# Design review: a helical minibinder for an Actinoplanes DUF397 protein

Target sequence: MIDIAALVENQQALTEKYQNTRFHKSSRSQGDSNCVTVGVADDGRVAVRDTKLGPNSPTLEFTASEWAAFKEGVLRGEF

Starting binder sequence: MSEREKYEMMLMINEYFKMIVKKAIKEGTKETKKLAKEALKLYEIFVEYGPKNEKILKEVLEDMERLAEKL

Predicted structure:
């Protein structure tokens, strides 16, 4: 069950965590959106945002190992 | 729908998407990888069309939730 209040609180924490992190644009595969941006925190975690979602784009955070596995899966066509 | 409601739906979409992707990474089964593949397609639709089209936003959320229920 999703606790929306907890998700909102977590997003506020992520916004603060990454406020000084540099985000770089990612080359996208297809479609009109090439505005995916990625930032890496000092603890090695990875934040993903999309500027097409606007200034309130929610931040999606992965651990370094999750991010590596996700990228590998996409590259191999597994998902 | 209000801007707050749209934001909350976006957060829920992200949460379901993370659940599905993390399950596929952890288990690596044909079934969980198939769910993650479908979730990625939905996520692309969400990013491209969701901010502009409340019907699409709602449909993506419902479909992503349905995928997460199969975990």
């Amino acid at each position: 069950m999703i606790d929306i209040a907890a998700l909102v609180e977590n997003q506020q924490a992520l916004t603060e965590k990454y406020q000084n992190t540099r985000f770089h644009k990612s080359s996208r595969s297809q479609g009109d959106s090439n505005c995916v941006t990625v930032g890496v925190a000092d603890d090695g975690r990875v934040a993903v945002r999309d500027t097409k979602l606007g200034p309130n784009s929610p931040t999606l955070e992965f651990t370094a190992s999750e991010w590596a596995a996700f990228k590998e899966g996409v590259l191999r066509g597994e998902f | 729908m209000s801007e707050r409601e749209k934001y909350e739906m976006m957060l829920m979409i992200n949460e379901y998407f993370k659940m599905i992707v993390k399950k596929a990474i952890k288990e690596g089964t044909k079934e969980t990888k198939k769910l993650a593949k479908e979730a990625l397609k939905l996520y692309e639709i969400f990013v491209e069309y969701g901010p502009k089209n409340e019907k699409i936003l709602k449909e993506v959320l419902e479909d992503m939730e349905r995928l997460a229920e199969k975990l």

The target is a DUF397 domain-containing protein from Actinoplanes, and the sequence shown may be a single domain of it. The site runs from an N-terminal patch (Ile2, Ile4, Leu7, Val8, Gln11), across a central stretch (Asp50, Lys52, Leu53, Pro58, Leu60), to a C-terminal patch where Phe70 and Phe79 lie alongside acidic Glu66 and Glu78. The binder has 71 residues in three helices. Helix 1 spans the site, while helix 2 meets the central stretch and the target's tail.

Every structure here is a computed model of target and binder, and every outcome is a prediction drawn from those models, not a measurement. Each trial changes the binder and is compared with the parent, meaning the best design so far.

## Helix 1 and the two ends of the target

Trial 1 makes R4M+L11F in helix 1. In the parent, Arg4 only grazes target Val8, while Leu11 nestles among target Ile4, Leu7, Val8, Gln11 and Pro58. The pair is predicted to destabilize the complex severely and is dropped. Met4 makes no lasting contact, and Phe11 keeps the leucine's partners except Ile4, which binder Met12 picks up. Binder Phe46 also leaves target Leu53. These modest shifts do not explain so large a loss, and neither change can be blamed alone.

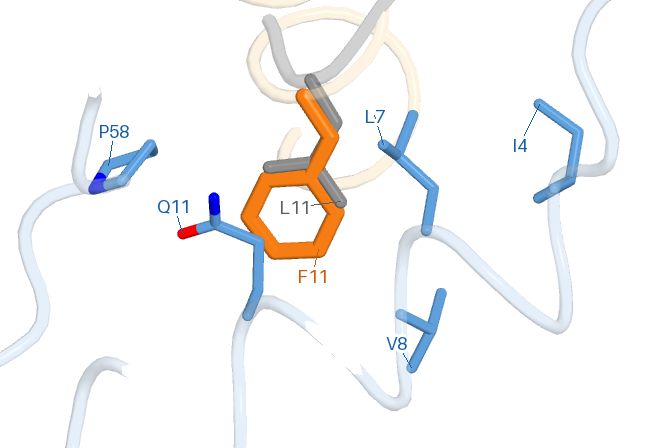
L11F is shown with the old side chain in gray, the new one in orange, and target Ile4, Leu7, Val8, Gln11 and Pro58 in blue. Only one of the repeated predictions is pictured each time, with dashes for its possible hydrogen bonds; the text counts only contacts that most of the models share.

Trial 2 combines E15A+V21P+P51D+K52R. Binder Glu15 lies against target Ile2 and Leu7, Val21 against Phe70, and Pro51 against Leu53; the binder's own Lys52 has no regular partner. The set is expected to reduce affinity and is not kept. Ala15 and Pro21 make only faint contact, and binder Ile25 loses target Phe70, although Asp51 still meets Leu53 and binder Lys18 gains a salt bridge to target Glu66. Thinner nonpolar packing is a plausible cause, as is a proline interrupting the backbone hydrogen bonds of helix 1.

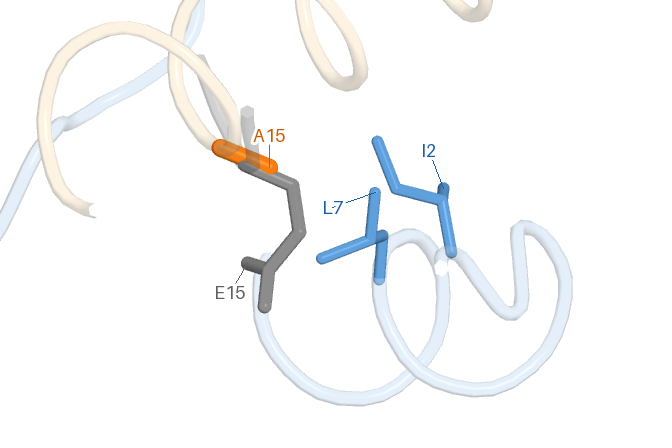
E15A is shown beside target Ile2 and Leu7.

Trial 3 tests K33M in helix 2, where the lysine rests against target Glu78 and forms a salt bridge with it. This change is predicted to destabilize the complex, so the lysine stays. Methionine still touches Glu78 but cannot pair with its charge, which suggests that the value of Lys33 lies in its positive tip.

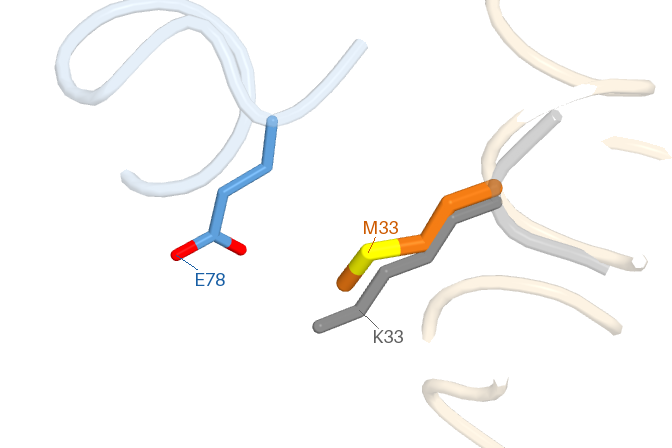
K33M appears next to target Glu78.

Trial 4 applies M10I+V21A to helix 1, where Met10 contacts target Pro58 and Val21 contacts target Phe70. Reduced affinity is expected, and the parent stands. Ile10 reaches target Leu53 as well as Pro58, binder Tyr7 gains target Gln11 and Pro58, and Ala21 still touches Phe70. The added contacts do not account for a loss. Alanine may cover the aromatic ring less well, or β-branched isoleucine may fit position 10 poorly.

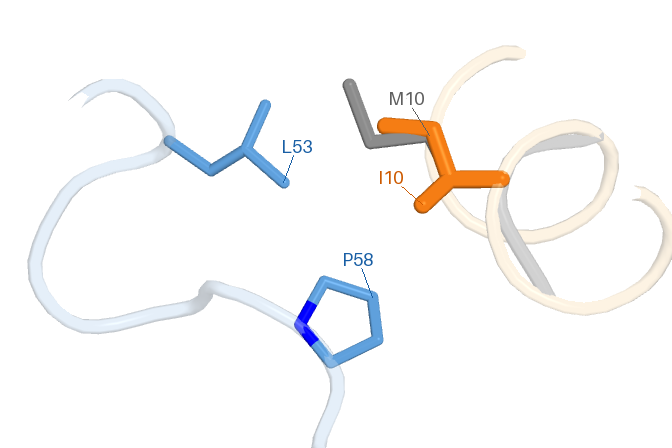
M10I is drawn with target Leu53 and Pro58.

Trial 5 makes E15I+A36G, replacing the glutamate beside target Ile2 and Leu7 and the helix 2 alanine against target Phe79. Together they are predicted to destabilize the complex and are discarded. Ile15 holds only Leu7, binder Met12 also loses Ile2, and Gly36 scarcely reaches Phe79. Uncovering Ile2 may be costly, and glycine may loosen the helix, but the trial cannot separate these effects.

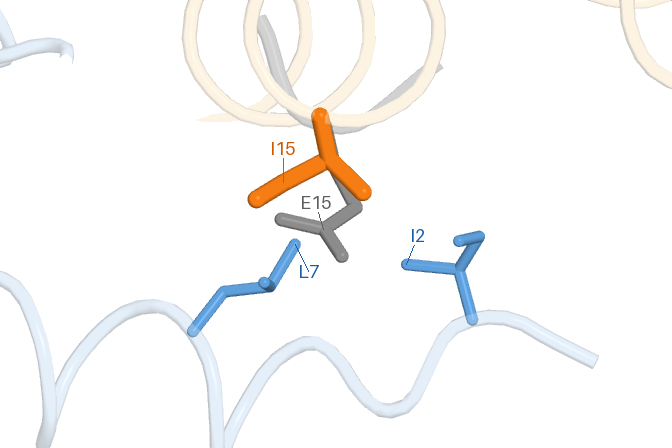
E15I is shown near target Ile2 and Leu7.

## The central stretch and the target's N-terminal helix

Trial 6 brings Y43W+F46W to helix 2. Tyr43 skims target Leu60, and Phe46 leans on target Leu53. Expected affinity is essentially unchanged, so the parent is retained. Trp43 settles against target Val36 and Leu60, but Trp46 finds no stable partner. Binder Leu11 also loses target Ile4, and the salt bridge from binder Glu48 to target Lys52 disappears. The gains and losses may roughly cancel.

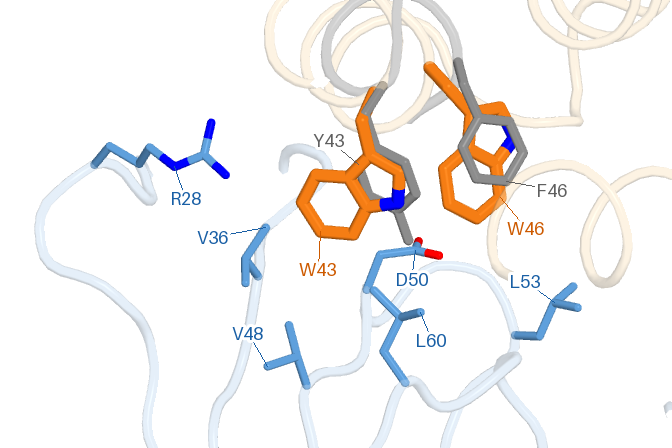
Y43W+F46W is drawn with target Arg28, Val36, Val48, Asp50, Leu53 and Leu60.

Trial 7 reverses a charge with R4E, at an arginine in marginal contact with target Val8. The complex is predicted to be about as stable as before, and the change is not adopted. Glu4 has no persistent contact with the target, so this position probably lies too near the rim for its charge to matter much.

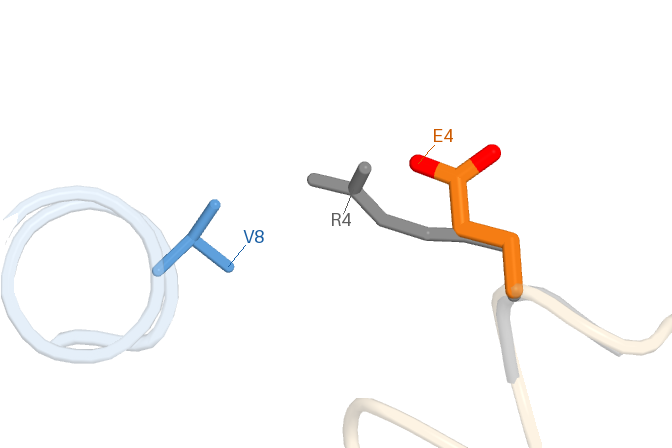
R4E appears with target Val8.

Trial 8 makes E8W+E48K. In helix 1, Glu8 lies against target Ile4; in helix 2, Glu48 forms the salt bridge to target Lys52. The pair is expected to reduce affinity and is set aside. Trp8 gains no partner beyond Ile4 despite its bulk, and Lys48 loses touch with the target. Repulsion between the lysines is one possible reason, and a poorly accommodated tryptophan is another.

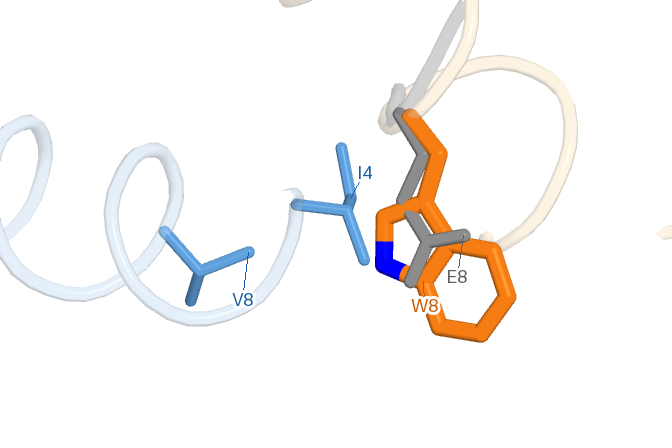
E8W is shown beside target Ile4 and Val8.

Trial 9 changes that same partner of target Lys52 alone, with E48S. No appreciable shift in affinity is predicted, and Glu48 remains. Ser48 only brushes the lysine, while binder Tyr7 gains contact with target Gln11. This salt bridge appears dispensable, so its loss alone is unlikely to explain trial 8.

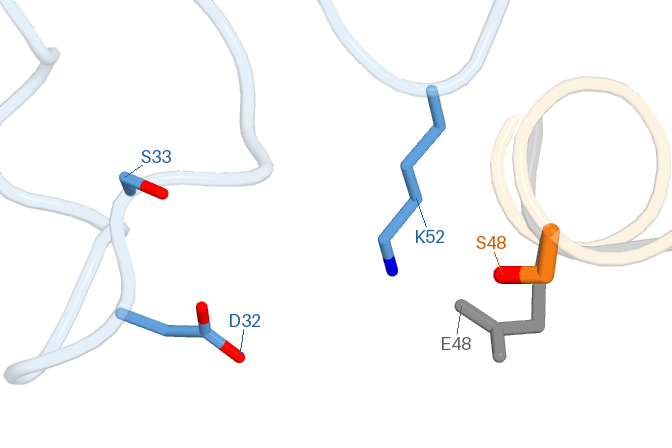
E48S is drawn with target Asp32, Ser33 and Lys52.

Trial 10 introduces L11R+K52P. Leu11 occupies the cluster of target Ile4, Leu7, Val8, Gln11 and Pro58, whereas binder Lys52 makes no consistent contact. Strong destabilization of the complex is predicted, and both changes are rejected. The binder can no longer be placed reliably on the target, so there are no new contacts to interpret. Burying a charge among mostly nonpolar residues is a likely problem, though the proline could also disturb the binder's fold.

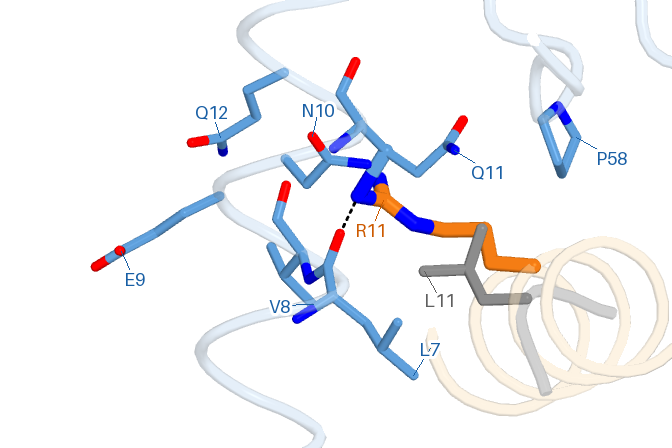
L11R is shown with nearby target residues, including Leu7, Val8, Gln11 and Pro58.

Trial 11 makes N14T+P51G, where Asn14 touches target Leu60 and Pro51 touches target Leu53. Affinity is expected to stay about level, leaving the parent in place. Thr14 contacts both Pro58 and Leu60, but Gly51 nearly loses Leu53, and binder Leu11 loses target Ile4. Threonine's methyl group may recover roughly what is given up elsewhere.

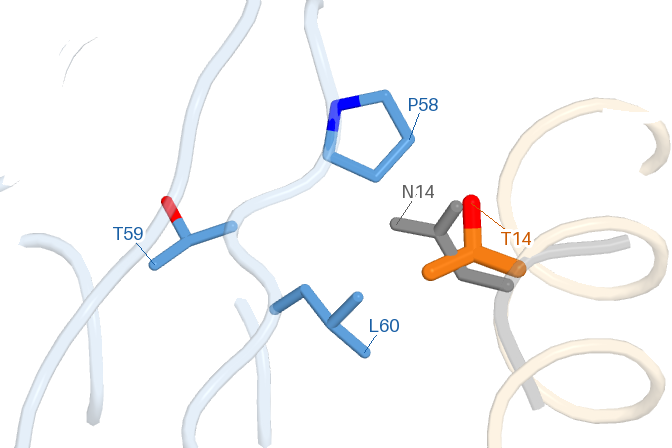
N14T appears beside target Pro58, Thr59 and Leu60.

Trial 12 tests M10Y, at the methionine resting on target Pro58. The change is predicted to stabilize the complex, and this design becomes the parent. Tyr10 keeps Pro58 and adds target Leu53, probably because a broad, rigid ring suits both nonpolar side chains. Isoleucine reached the same partners in trial 4, so either the shape of the contact matters or V21A masked a benefit there.

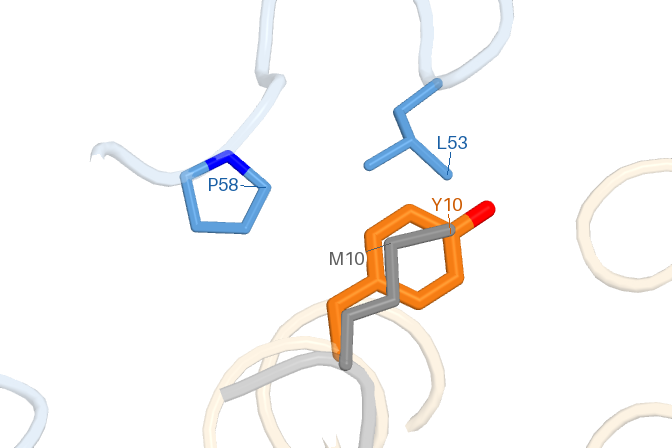
M10Y is shown with target Leu53 and Pro58.

## The strand at target Leu60 and the patches on either side

Trial 13 makes K18E+V21I in helix 1. Lys18 lies along target Leu60, and Val21 meets target Phe70. The pair is expected to enhance affinity, and both changes join Tyr10 in the parent. Glu18 keeps Leu60, while Ile21 reaches target Phe62 as well as Phe70. Binder Lys22 gains a hydrogen bond to the backbone of target Glu61, binder Tyr7 meets target Asn56, and binder Asn14 shifts from Leu60 to Pro58. Fuller packing against the aromatic rings and closer engagement of the strand could both contribute; neither change is isolated.

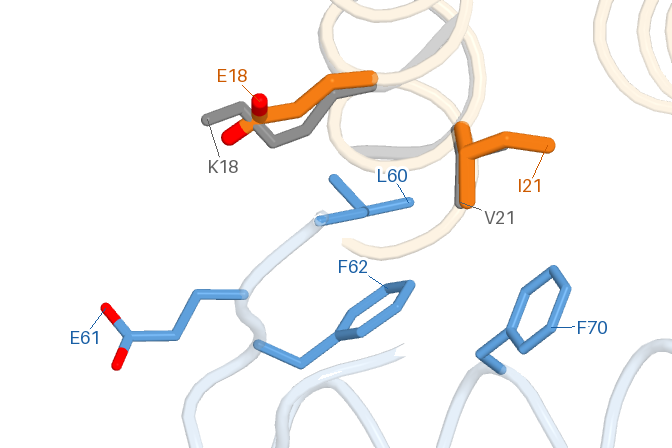
K18E+V21I is drawn with target Leu60, Glu61, Phe62 and Phe70.

Trial 14 applies K22Q to a lysine that bonds to the backbone of target Glu61, lies against Phe62 and Glu66, and forms a salt bridge with Glu66. A large reduction in affinity is predicted, so Lys22 stays. Gln22 keeps only a glancing contact with Glu66, and binder Ile21 loses Phe62. Shorter and uncharged, glutamine apparently cannot link the strand to the acidic side chain as lysine does.

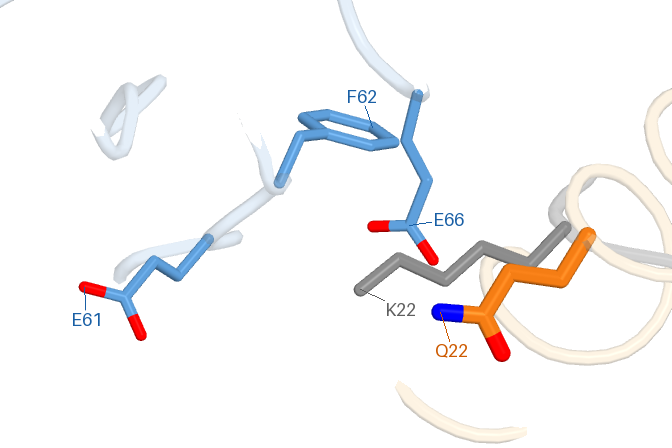
K22Q is shown beside target Glu61, Phe62 and Glu66.

Trial 15 combines E15D+A36L+L40I+E48Q. Glu15 contacts target Ile2 and Leu7; on helix 2, Ala36 meets target Phe79, Leu40 spans target Phe70 and Phe79, and Glu48 pairs with target Lys52. The combination is predicted to destabilize the complex and is dropped. Asp15 loses Ile2, Ile40 loses Phe70, and binder Lys22 and Ala24 lose Phe62 and Phe79, respectively. Leu36 keeps Phe79, and Gln48 hydrogen-bonds to Lys52. Poorer coverage of both nonpolar patches is a likely explanation.

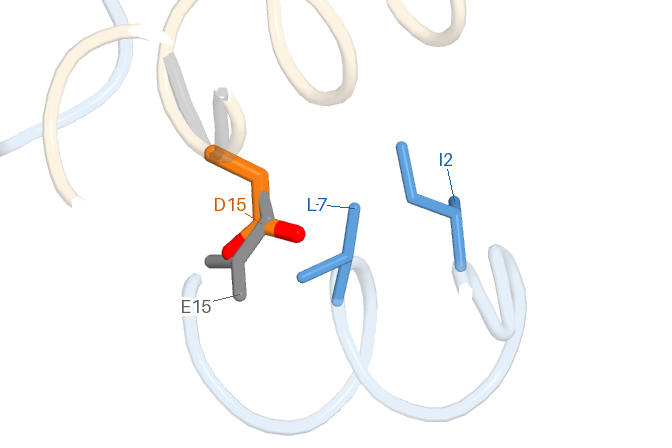
E15D appears with target Ile2 and Leu7.

Trial 16 makes Y16Q+L40I+V47I+E48N. Binder Tyr16 touches target Ile2, Leu40 touches Phe70 and Phe79, Val47 sits against Asp50, Lys52 and Leu53, and Glu48 pairs with that same target lysine. These changes are expected to reduce affinity sharply, and none is kept. Gln16 still reaches Ile2, but Ile40 again loses Phe70, Ile47 loses Lys52, and Asn48 hardly reaches it. Binder Glu15 and Ala24 also leave target Ile2 and Phe79, respectively. The recurring gap at Phe70 casts suspicion on L40I without establishing it as the cause.

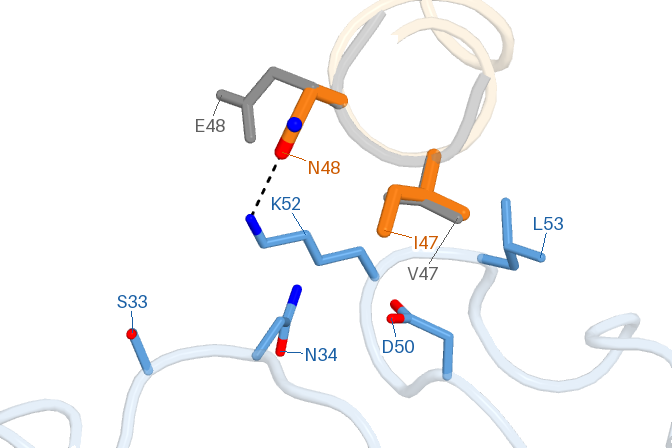
V47I+E48N is drawn with target Ser33, Asn34, Asp50, Lys52 and Leu53.

Trial 17 tests L11F alone, with Leu11 now surrounded by target Leu7, Val8, Gln11 and Pro58. The predicted stability of the complex is about the same, and leucine is retained. Phe11 keeps all those partners, while binder Ala24 loses target Phe79 and binder Leu40 loses target Phe70. The cluster seems to accept either hydrophobic residue, so the result of trial 1 may reflect R4M, the combination or the earlier parent.

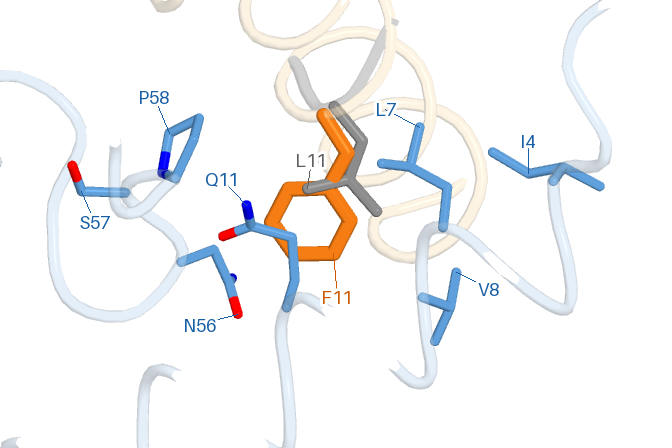
L11F is shown among target Ile4, Leu7, Val8, Gln11, Asn56, Ser57 and Pro58.

Trial 18 combines N14S+E15F+A36G+K70L. Binder Asn14 contacts target Pro58, Glu15 contacts Ile2 and Leu7, and Ala36 contacts Phe79; binder Lys70, in helix 3, has no regular target partner. Enhanced affinity is expected, and the whole set is carried forward. Ser14 and Phe15 keep their predecessors' partners, Gly36 only skims Phe79, and Leu70 stays off the interface. Binder Glu18 gains a hydrogen bond to the backbone of target Glu61, while binder Ile21 and Ile25 lose Phe62 and Glu66, respectively.

Phenylalanine plausibly covers Ile2 and Leu7 better than glutamate does, whereas alanine, isoleucine and aspartate all weakened or lost the Ile2 contact. Position 15 is never changed alone, however, so this remains an inference.

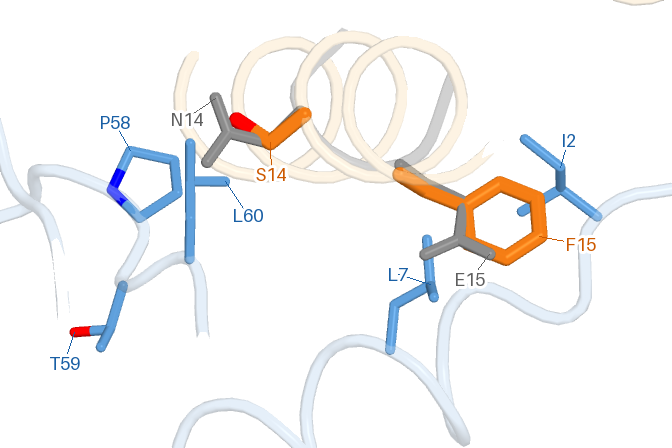
N14S+E15F is drawn with target Ile2, Leu7, Pro58, Thr59 and Leu60.

Trial 19 makes I25M in helix 1, where the isoleucine rests against target Ala69, Phe70 and Phe79. The change is predicted to destabilize the complex and is not kept. Met25 holds Ala69 and Phe70 and adds target Phe62 and Glu66, but gives up Phe79. Losing that ring, or having to order a more flexible side chain, may outweigh the wider reach.

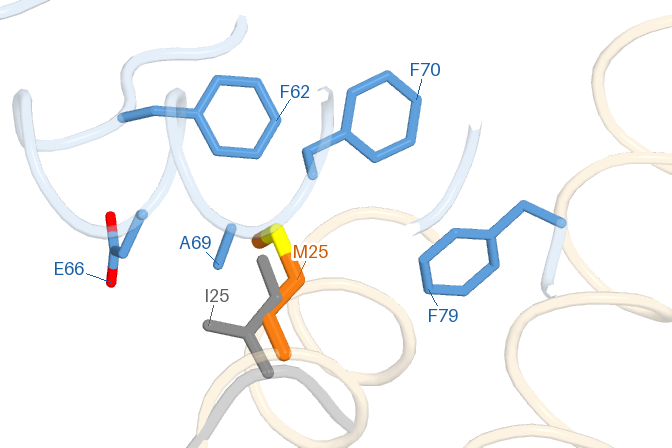
I25M appears with target Phe62, Glu66, Ala69, Phe70 and Phe79.

## The whole interface

The best design comes from trial 18 and carries M10Y+N14S+E15F+K18E+V21I+A36G+K70L. Together these changes are expected to enhance affinity greatly over the starting binder.

Final binder sequence: MSEREKYEMYLMISFYFEMIIKKAIKEGTKETKKLGKEALKLYEIFVEYGPKNEKILKEVLEDMERLAELL

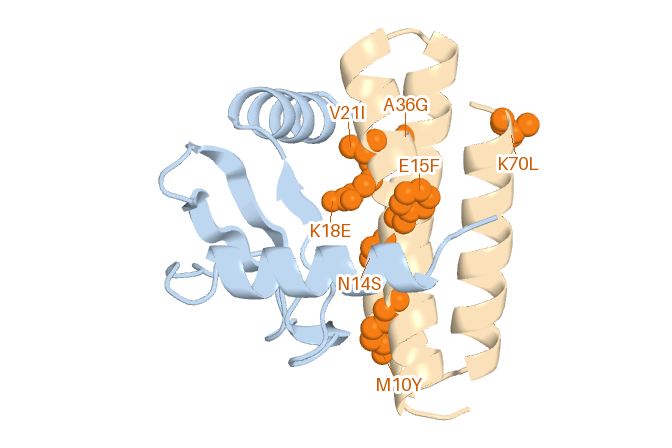
The final complex is shown with the target in pale blue, the binder in pale orange, and side chains that differ from the start as orange spheres.

The predictions favor a long hydrophobic face on binder helix 1. The clearest gain is tyrosine at position 10, against target Leu53 and Pro58. Position 11 accepts leucine or, in a later parent, phenylalanine. Combined changes support phenylalanine at 15, over target Ile2 and Leu7, and isoleucine at 21, against target Phe70. Binder Ile25 and, less certainly, Leu40 are worth keeping where they span target Phe70 and Phe79.

They also favor lysines facing the target's acidic residues, above all Lys22 at Glu66 and the Glu61 backbone, followed by Lys33 at Glu78. Charge matters less at binder positions 4 and 48, which tolerate glutamate and serine, respectively. The separate contributions of Ser14, Glu18, Gly36 and Leu70 remain unresolved.

The models argue against neutralizing either lysine or placing methionine at 25. Less directly, they disfavor arginine at 11, proline or alanine at 21, and replacements at 15 that uncover target Ile2. Reaching more target residues is not enough by itself: the favored designs keep both nonpolar patches covered and both lysines paired.